The starting design is a 92-residue minibinder: SSFFALFFGGDYEGAVKAAKKLIKKYKKNPKSKEQKARYALFAYENLWELYQQYLNDKKKAKKVLKAAKKFKKELKKEGFPAYDSSGGFLAN

Its target is a NIPSNAP domain-containing protein from Pedobacter cryoconitis: MITCHLKYIIDPYQVPAFEAYGKKWIQIVNRLGGQHHGYFMPGEGANNIAFALFSFPSLTDYEYYRNQLLTDAESIETFKAAEQNKCIISYERTFVRPVFE

The predicted pose of the binder on its target:
Amino acid sequence: MITCHLKYIIDPYQVPAFEAYGKKWIQIVNRLGGQHHGYFMPGEGANNIAFALFSFPSLTDYEYYRNQLLTDAESIETFKAAEQNKCIISYERTFVRPVFE
Amino acid sequence: SSFFALFFGGDYEGAVKAAKKLIKKYKKNPKSKEQKARYALFAYENLWELYQQYLNDKKKAKKVLKAAKKFKKELKKEGFPAYDSSGGFLAN
């Protein structure tokens, strides 16, 4: 199982735009063979940090997903919107080993 | 793809070589379709992540970012969309 953790530094004045971005990615990941565990928006504390978690069954499934992003119309549109509204300042992508029960 | 297999196998220098090869392959066609331009930007992003996070080479990471920014400007001048899979990472 491949599990991706994303930490985002976002523009605090663009939180609604980033939330819309996250809602799109939940749908895109699930459609492209993953399981999205959700976007986690700023709550108490820092007003500009968000997280996302999603998983794929195998490296082959993750490679398929990453390659599909290059041609998938919905993902392309979602990337374009984020670049235009500049809601994402930076990100850090790490891969983690999940533990359930 | 050989990039992800090398990366997840912990062969980061091999993954660097693979990413550079993809950049060279997709960048050399300046009249390339929108899809080829995104393939090159995707490889630039992967190369940056390798230097920044896995090889801890901030100087090379900065060089990659500058090269990617220049390529994005060239794409925009040619009328191609110039965005990456991080939603504008390479604009920073």

Residues are the binder's unless marked as the target's. In helix 1, F4, F7 and F8 cover a largely hydrophobic patch around target L59, Y62 and F95. Helix 3 lies against target L70 and makes polar contacts with target Y91 and R93, while a late loop reaches target F79 and E83. All structures and binding outcomes here are computed, not measured.

## Variant 1

R38 hydrogen-bonds to the backbone of target L70 and touches target I76. A82 grazes target E83, and Y83 rests on target I76, F79, K80 and E83. Does R38L+A82H+Y83D improve recognition of the target?

Prediction: No, recognition worsens greatly. The binder shifts, L38 keeps only target I76, and H82 and D83 make scant contact. Losing the hydrogen bond and the aromatic cover probably both matter.

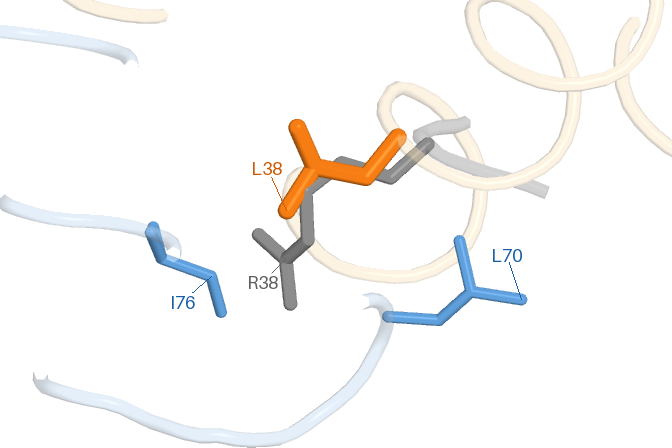
R38L beside target L70 and I76, with the old side chain gray, the new one orange and target residues blue. In every panel, a dashed line is a polar contact in that particular model; the text follows the consensus of the predictions, so the two can differ.

## Variant 2

F7 lies against target F95, and loop residue D84 brushes target F79. Does F7P+D84E give the target a stronger partner than the incumbent, the best design so far?

Prediction: No, a far weaker one, with no reliable placement. Proline removes an aromatic contact and may also distort helix 1.

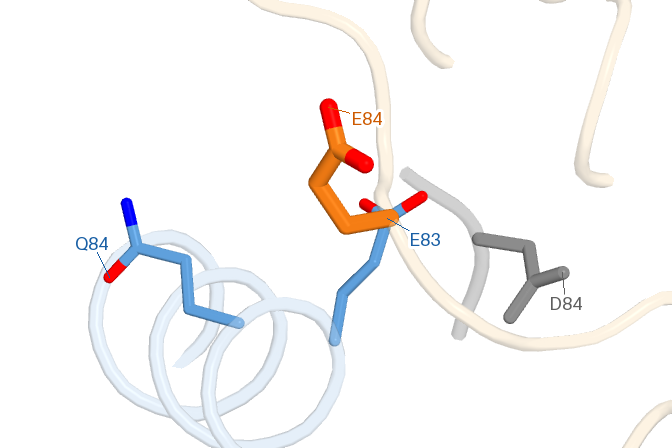
D84E overlaid on the incumbent's pose, near target E83 and Q84.

## Variant 3

F8 nestles among target I2, L59, Y62 and F95, E49 bonds to target Y91 and R93, and Y83 covers the helix around target F79. How would F8Y+E49R+Y83R change the interaction?

Prediction: It would weaken it severely. No trustworthy pose emerges. Repulsion between R49 and target R93 is one plausible cause, alongside added polarity at the packing sites.

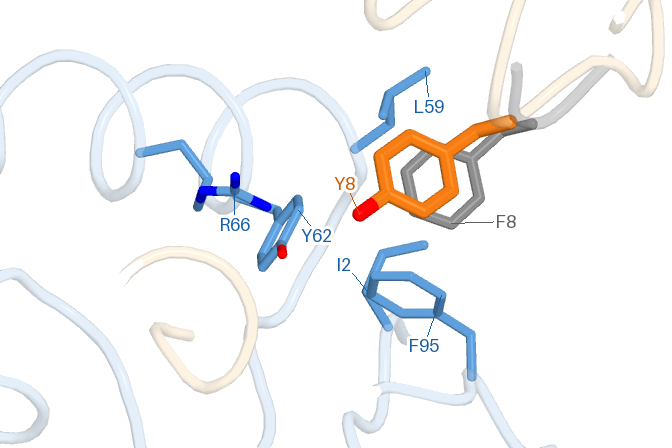
F8Y overlaid on the incumbent's pose, among target I2, L59, Y62 and F95.

## Variant 4

F42 leans on target R66 and L70, E45 hydrogen-bonds to target Y91, and S85 touches target F79. Does F42V+E45D+S85E weaken or strengthen the binder's grip?

Prediction: It weakens it sharply. In a shifted pose, V42 keeps only target L70, D45 pairs with target R66, and E85 leaves target F79. Neither D45 nor E49 bonds to target Y91, suggesting that shorter side chains seat helix 3 poorly.

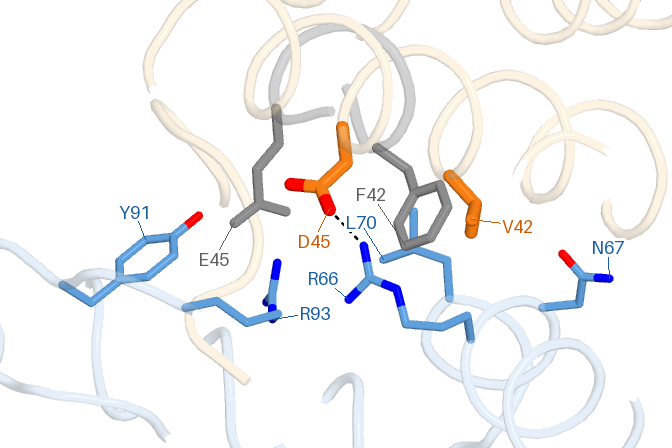
E45D and F42V with target R66, L70, Y91 and R93.

## Variant 5

F4 sits against target Y62, E63 and R66, while A82 skims target E83. Would F4D+A82R bind less well than the incumbent?

Prediction: Yes, far less well, and its position becomes uncertain. Aspartate likely hurts by replacing a ring with negative charge beside target E63.

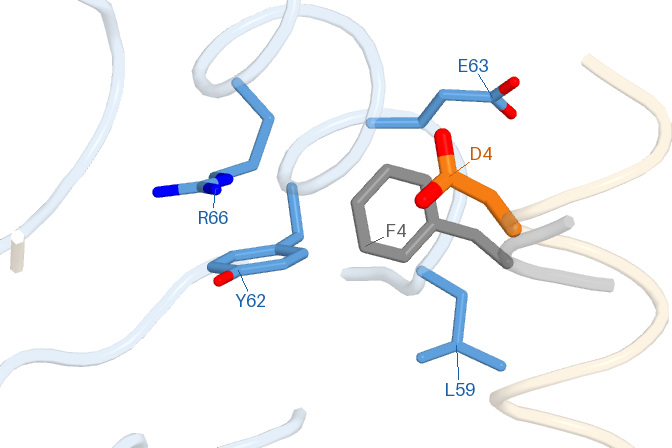
F4D with target L59, Y62, E63 and R66.

## Variant 6

F8 fills the hydrophobic patch, and loop residue S86 meets target Y91. Does F8V+S86I improve recognition?

Prediction: No, recognition is much poorer. The binder moves, V8 loses target L59 and Y62, and I86 finds no lasting contact. Valine seems too small to span the patch.

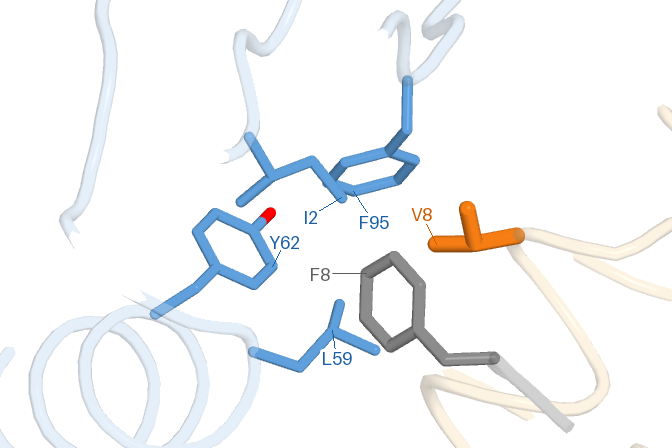
F8V among target I2, L59, Y62 and F95.

## Variant 7

F4 contacts target Y62, E63 and R66, and S85 touches target F79. Does F4Y+S85H give the target a stronger partner?

Prediction: Yes, a stronger one, which becomes the incumbent. Y4 keeps the ring's contacts and hydrogen-bonds to target R66, which also gains a salt bridge to E45 but loses its bond to N46. H85 only grazes target F79. The rearranged bonds may help, but neither change can be credited alone.

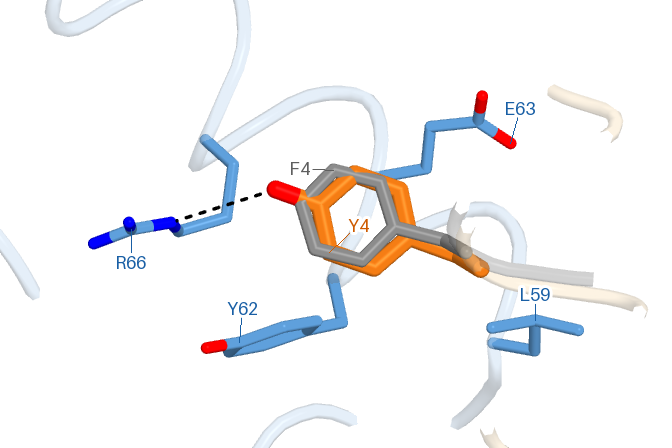
F4Y beside target Y62, E63 and R66.

## Variant 8

F7 rests on target F95, and terminal N92 on target S90. How would F7Y+N92S change the interaction?

Prediction: It would weaken it greatly. Y7 still meets target F95, while S92 merely brushes target I89. These small differences do not explain so large a drop.

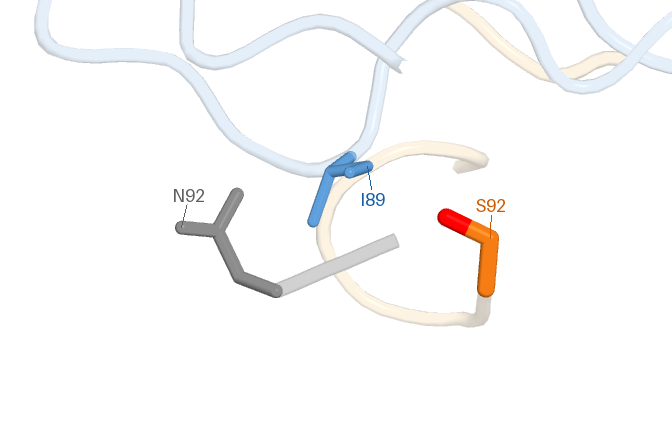
N92S near target I89, with the earlier binder overlaid on the new pose.

## Variant 9

Q53, in helix 3, hydrogen-bonds to the backbone of target R93, while S86 lightly touches target F79, Y91 and R93. Does Q53Y+S86I weaken or strengthen the grip?

Prediction: It weakens it markedly. Y53 reaches target E92 and bonds to the backbone of target Y91, but I86 holds no contact and N92 leaves target S90. As in variant 6, a branched residue at 86 may disturb the loop.

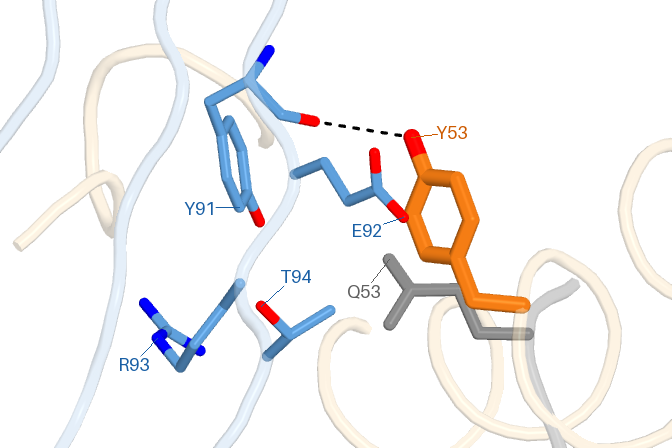
Q53Y along target Y91, E92, R93 and T94.

## Variant 10

The backbone of S1 bonds to target E63, F8 fills its patch, and A91 grazes target I88 and I89. Would S1D+F8M+A91E bind less well than the incumbent?

Prediction: Yes, much less well. D1 disengages and M8 loses target I2 and Y62, although E91 forms a salt bridge with target K86. Flexible methionine probably substitutes poorly for the broad ring.

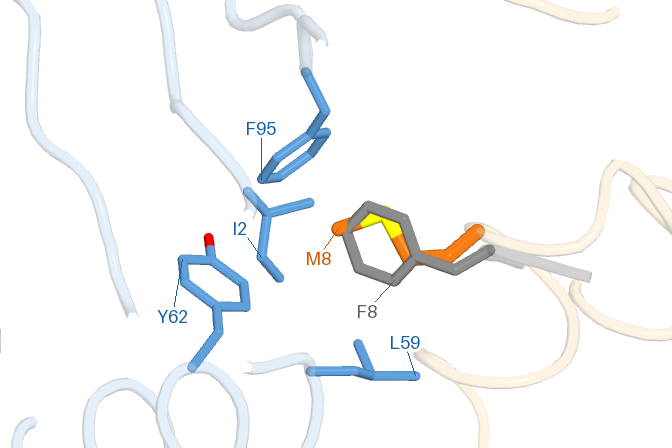
F8M among target I2, L59, Y62 and F95.

## Variant 11

A40 in helix 3 and F80 in the loop have no persistent target contact, while N92 touches target S90. Does A40T+F80V+N92Q improve recognition?

Prediction: Yes, recognition improves, and these changes carry forward. Q92 keeps target S90, while T40 and V80 stay off the interface. Q53 now meets target E92, and Y54 bonds to the backbone of target R93. The benefit may be indirect, as the changed residues' contacts do not explain it.

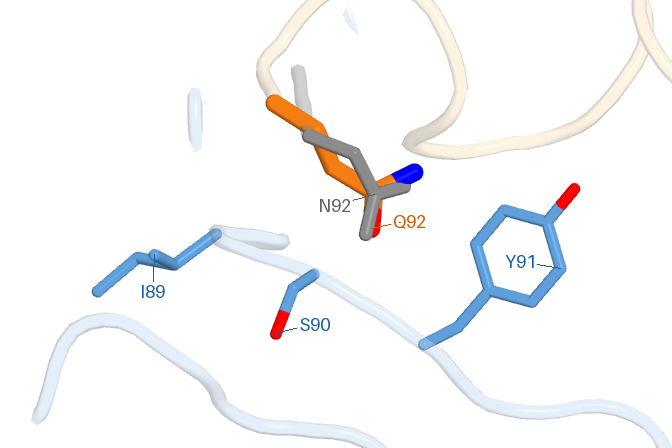
N92Q beside target I89, S90 and Y91.

## Variant 12

Y39 lies on target L70, D84 touches target E83 and bonds to it through its own backbone, and A91 skims target I88 and I89. Does Y39D+D84S+A91G make a stronger partner?

Prediction: No, a far weaker one. D39 and S84 hardly reach the target, G91 is disengaged, and E45 loses its salt bridge to target R93. Aspartate is probably a poor neighbor for hydrophobic target L70.

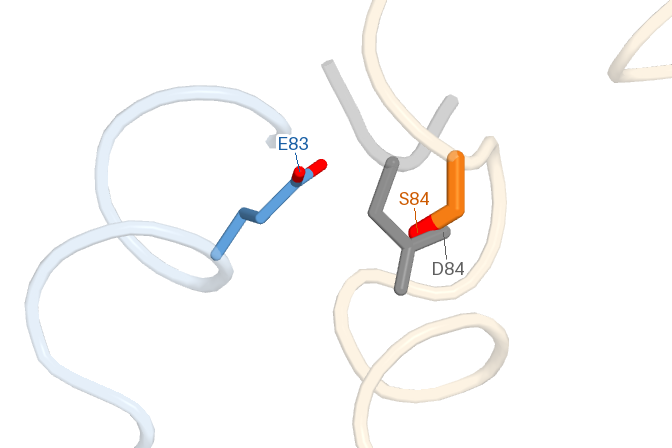
D84S beside target E83.

## Variant 13

R38 contacts target L70 and I76, and Y54 bonds to the backbone of target R93. How would R38K+Y54Q change the interaction?

Prediction: It would weaken it. K38 keeps the bond to target L70's backbone but misses target I76, and Q54 loses contact. Both replacements may lack the necessary reach.

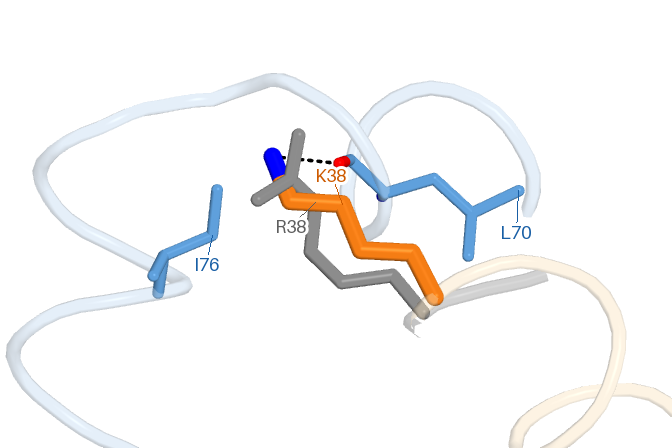
R38K with target L70 and I76.

## Variant 14

Y39 rests on target L70, while A82 grazes target E83 and D84 bonds to it. Does Y39F+A82V+D84E weaken or strengthen the grip?

Prediction: It weakens it. F39 touches target L70 and T71, and V82 stays peripheral. E84 keeps the backbone bond but brings its charge near target E83. That repulsion, and looser packing of E49 against target Y91 and R93, may be responsible.

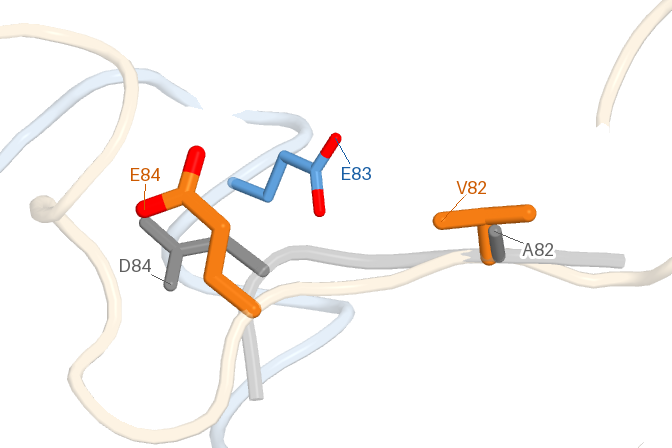
D84E and A82V beside target E83.

## Variant 15

Q53 engages target E92 and R93, and loop residue G87 brushes target Y21, F79 and I88. Would Q53S+G87L bind less well than the incumbent?

Prediction: Yes, less well. L87 settles against target F79 and A82, but S53 loses contact and Y54 loses its bond to target R93. Serine appears too short to reach the strand.

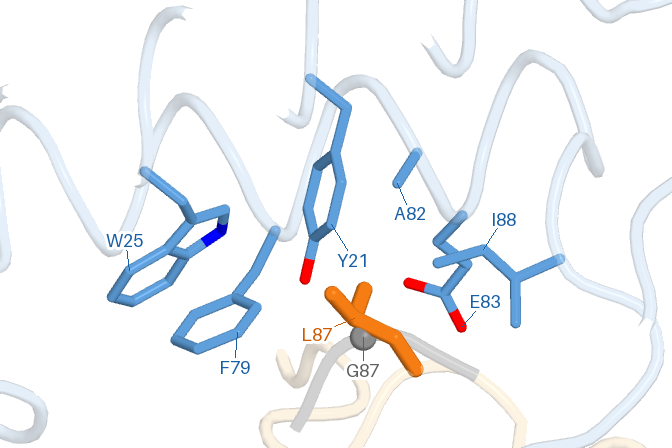
G87L among target Y21, F79, A82 and I88.

## Variant 16

Y4 lies against target Y62, E63 and R66, while Q53 touches target E92 and bonds to the backbone of target R93. Does Y4F+Q53M improve recognition?

Prediction: Yes, recognition improves, making this the incumbent. The restored F4 keeps the same neighbors, so the hydroxyl seems dispensable. M53 stretches along target Y91, E92 and R93, where nonpolar packing may outweigh the lost hydrogen bond.

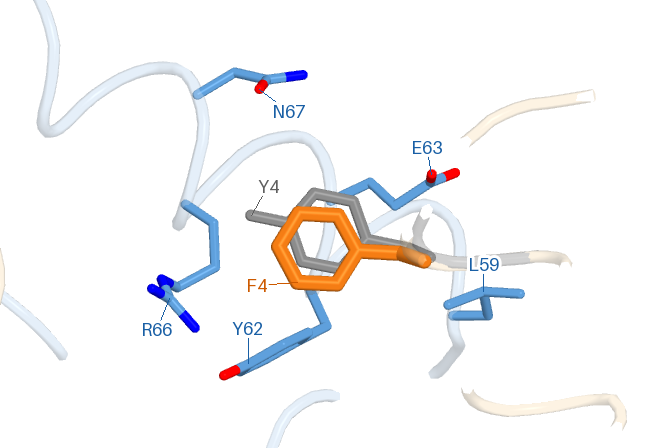
Y4F beside target Y62, E63 and R66.

## Variant 17

S2 hydrogen-bonds to target E63. S86 touches target Y91 and bonds through its backbone to target Y21, which G87 grazes. Does S2E+S86A+G87A make a stronger partner?

Prediction: No, a much weaker one. E2 disengages, perhaps repelled by target E63. A86 keeps target Y91 and A87 meets target Y21, but the backbone bond disappears, possibly because the loop needs glycine's flexibility.

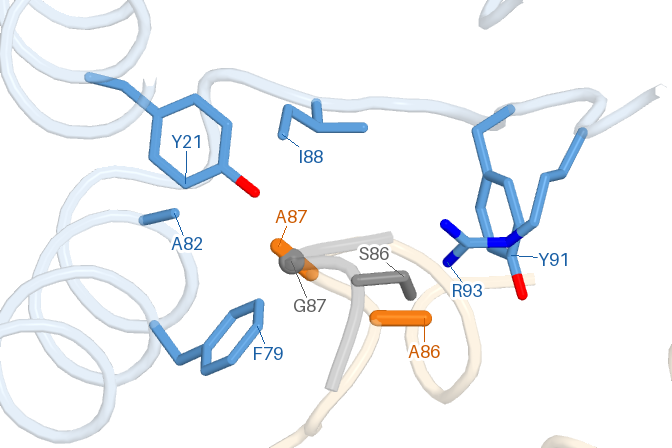
S86A and G87A near target Y21, F79 and Y91.

## What the target wants

The best design is variant 16, carrying A40T+Q53M+F80V+S85H+N92Q and predicted to bind far better than the start, with a confidently modelled interface: SSFFALFFGGDYEGAVKAAKKLIKKYKKNPKSKEQKARYTLFAYENLWELYQMYLNDKKKAKKVLKAAKKFKKELKKEGVPAYDHSGGFLAQ

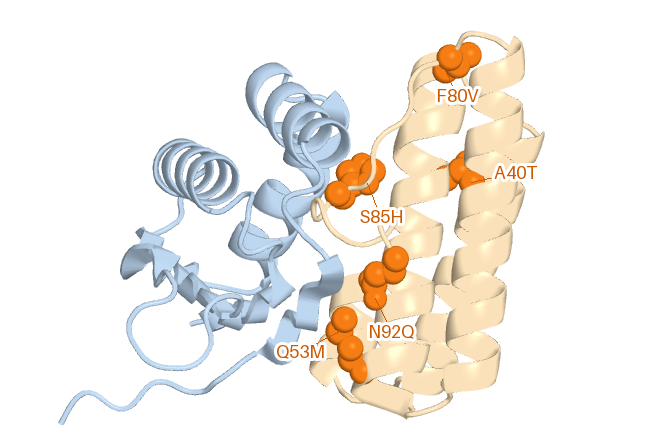
The final complex, with the target pale blue, the binder pale orange and side chains that differ from the start as orange spheres.

Because changes came in groups, preferences at single positions are inferences. The predictions favor an aromatic face on helix 1: phenylalanine or tyrosine at 4, and phenylalanine at 7 and 8, against the patch around target Y62 and F95.

In helix 3, they favor a long-reaching R38, rings at 39 and 42 over target L70, and glutamates at 45 and 49 facing target Y91 and R93. M53 packs along that strand, and Y54 bonds to its backbone. In the loop, they favor Y83 and H85 against the target's helices, followed by the compact S86 and G87.

They disfavor shrinking or charging the aromatic anchors, proline in helix 1, isoleucine at 86, and like charges brought close to target E63, E83 or R93.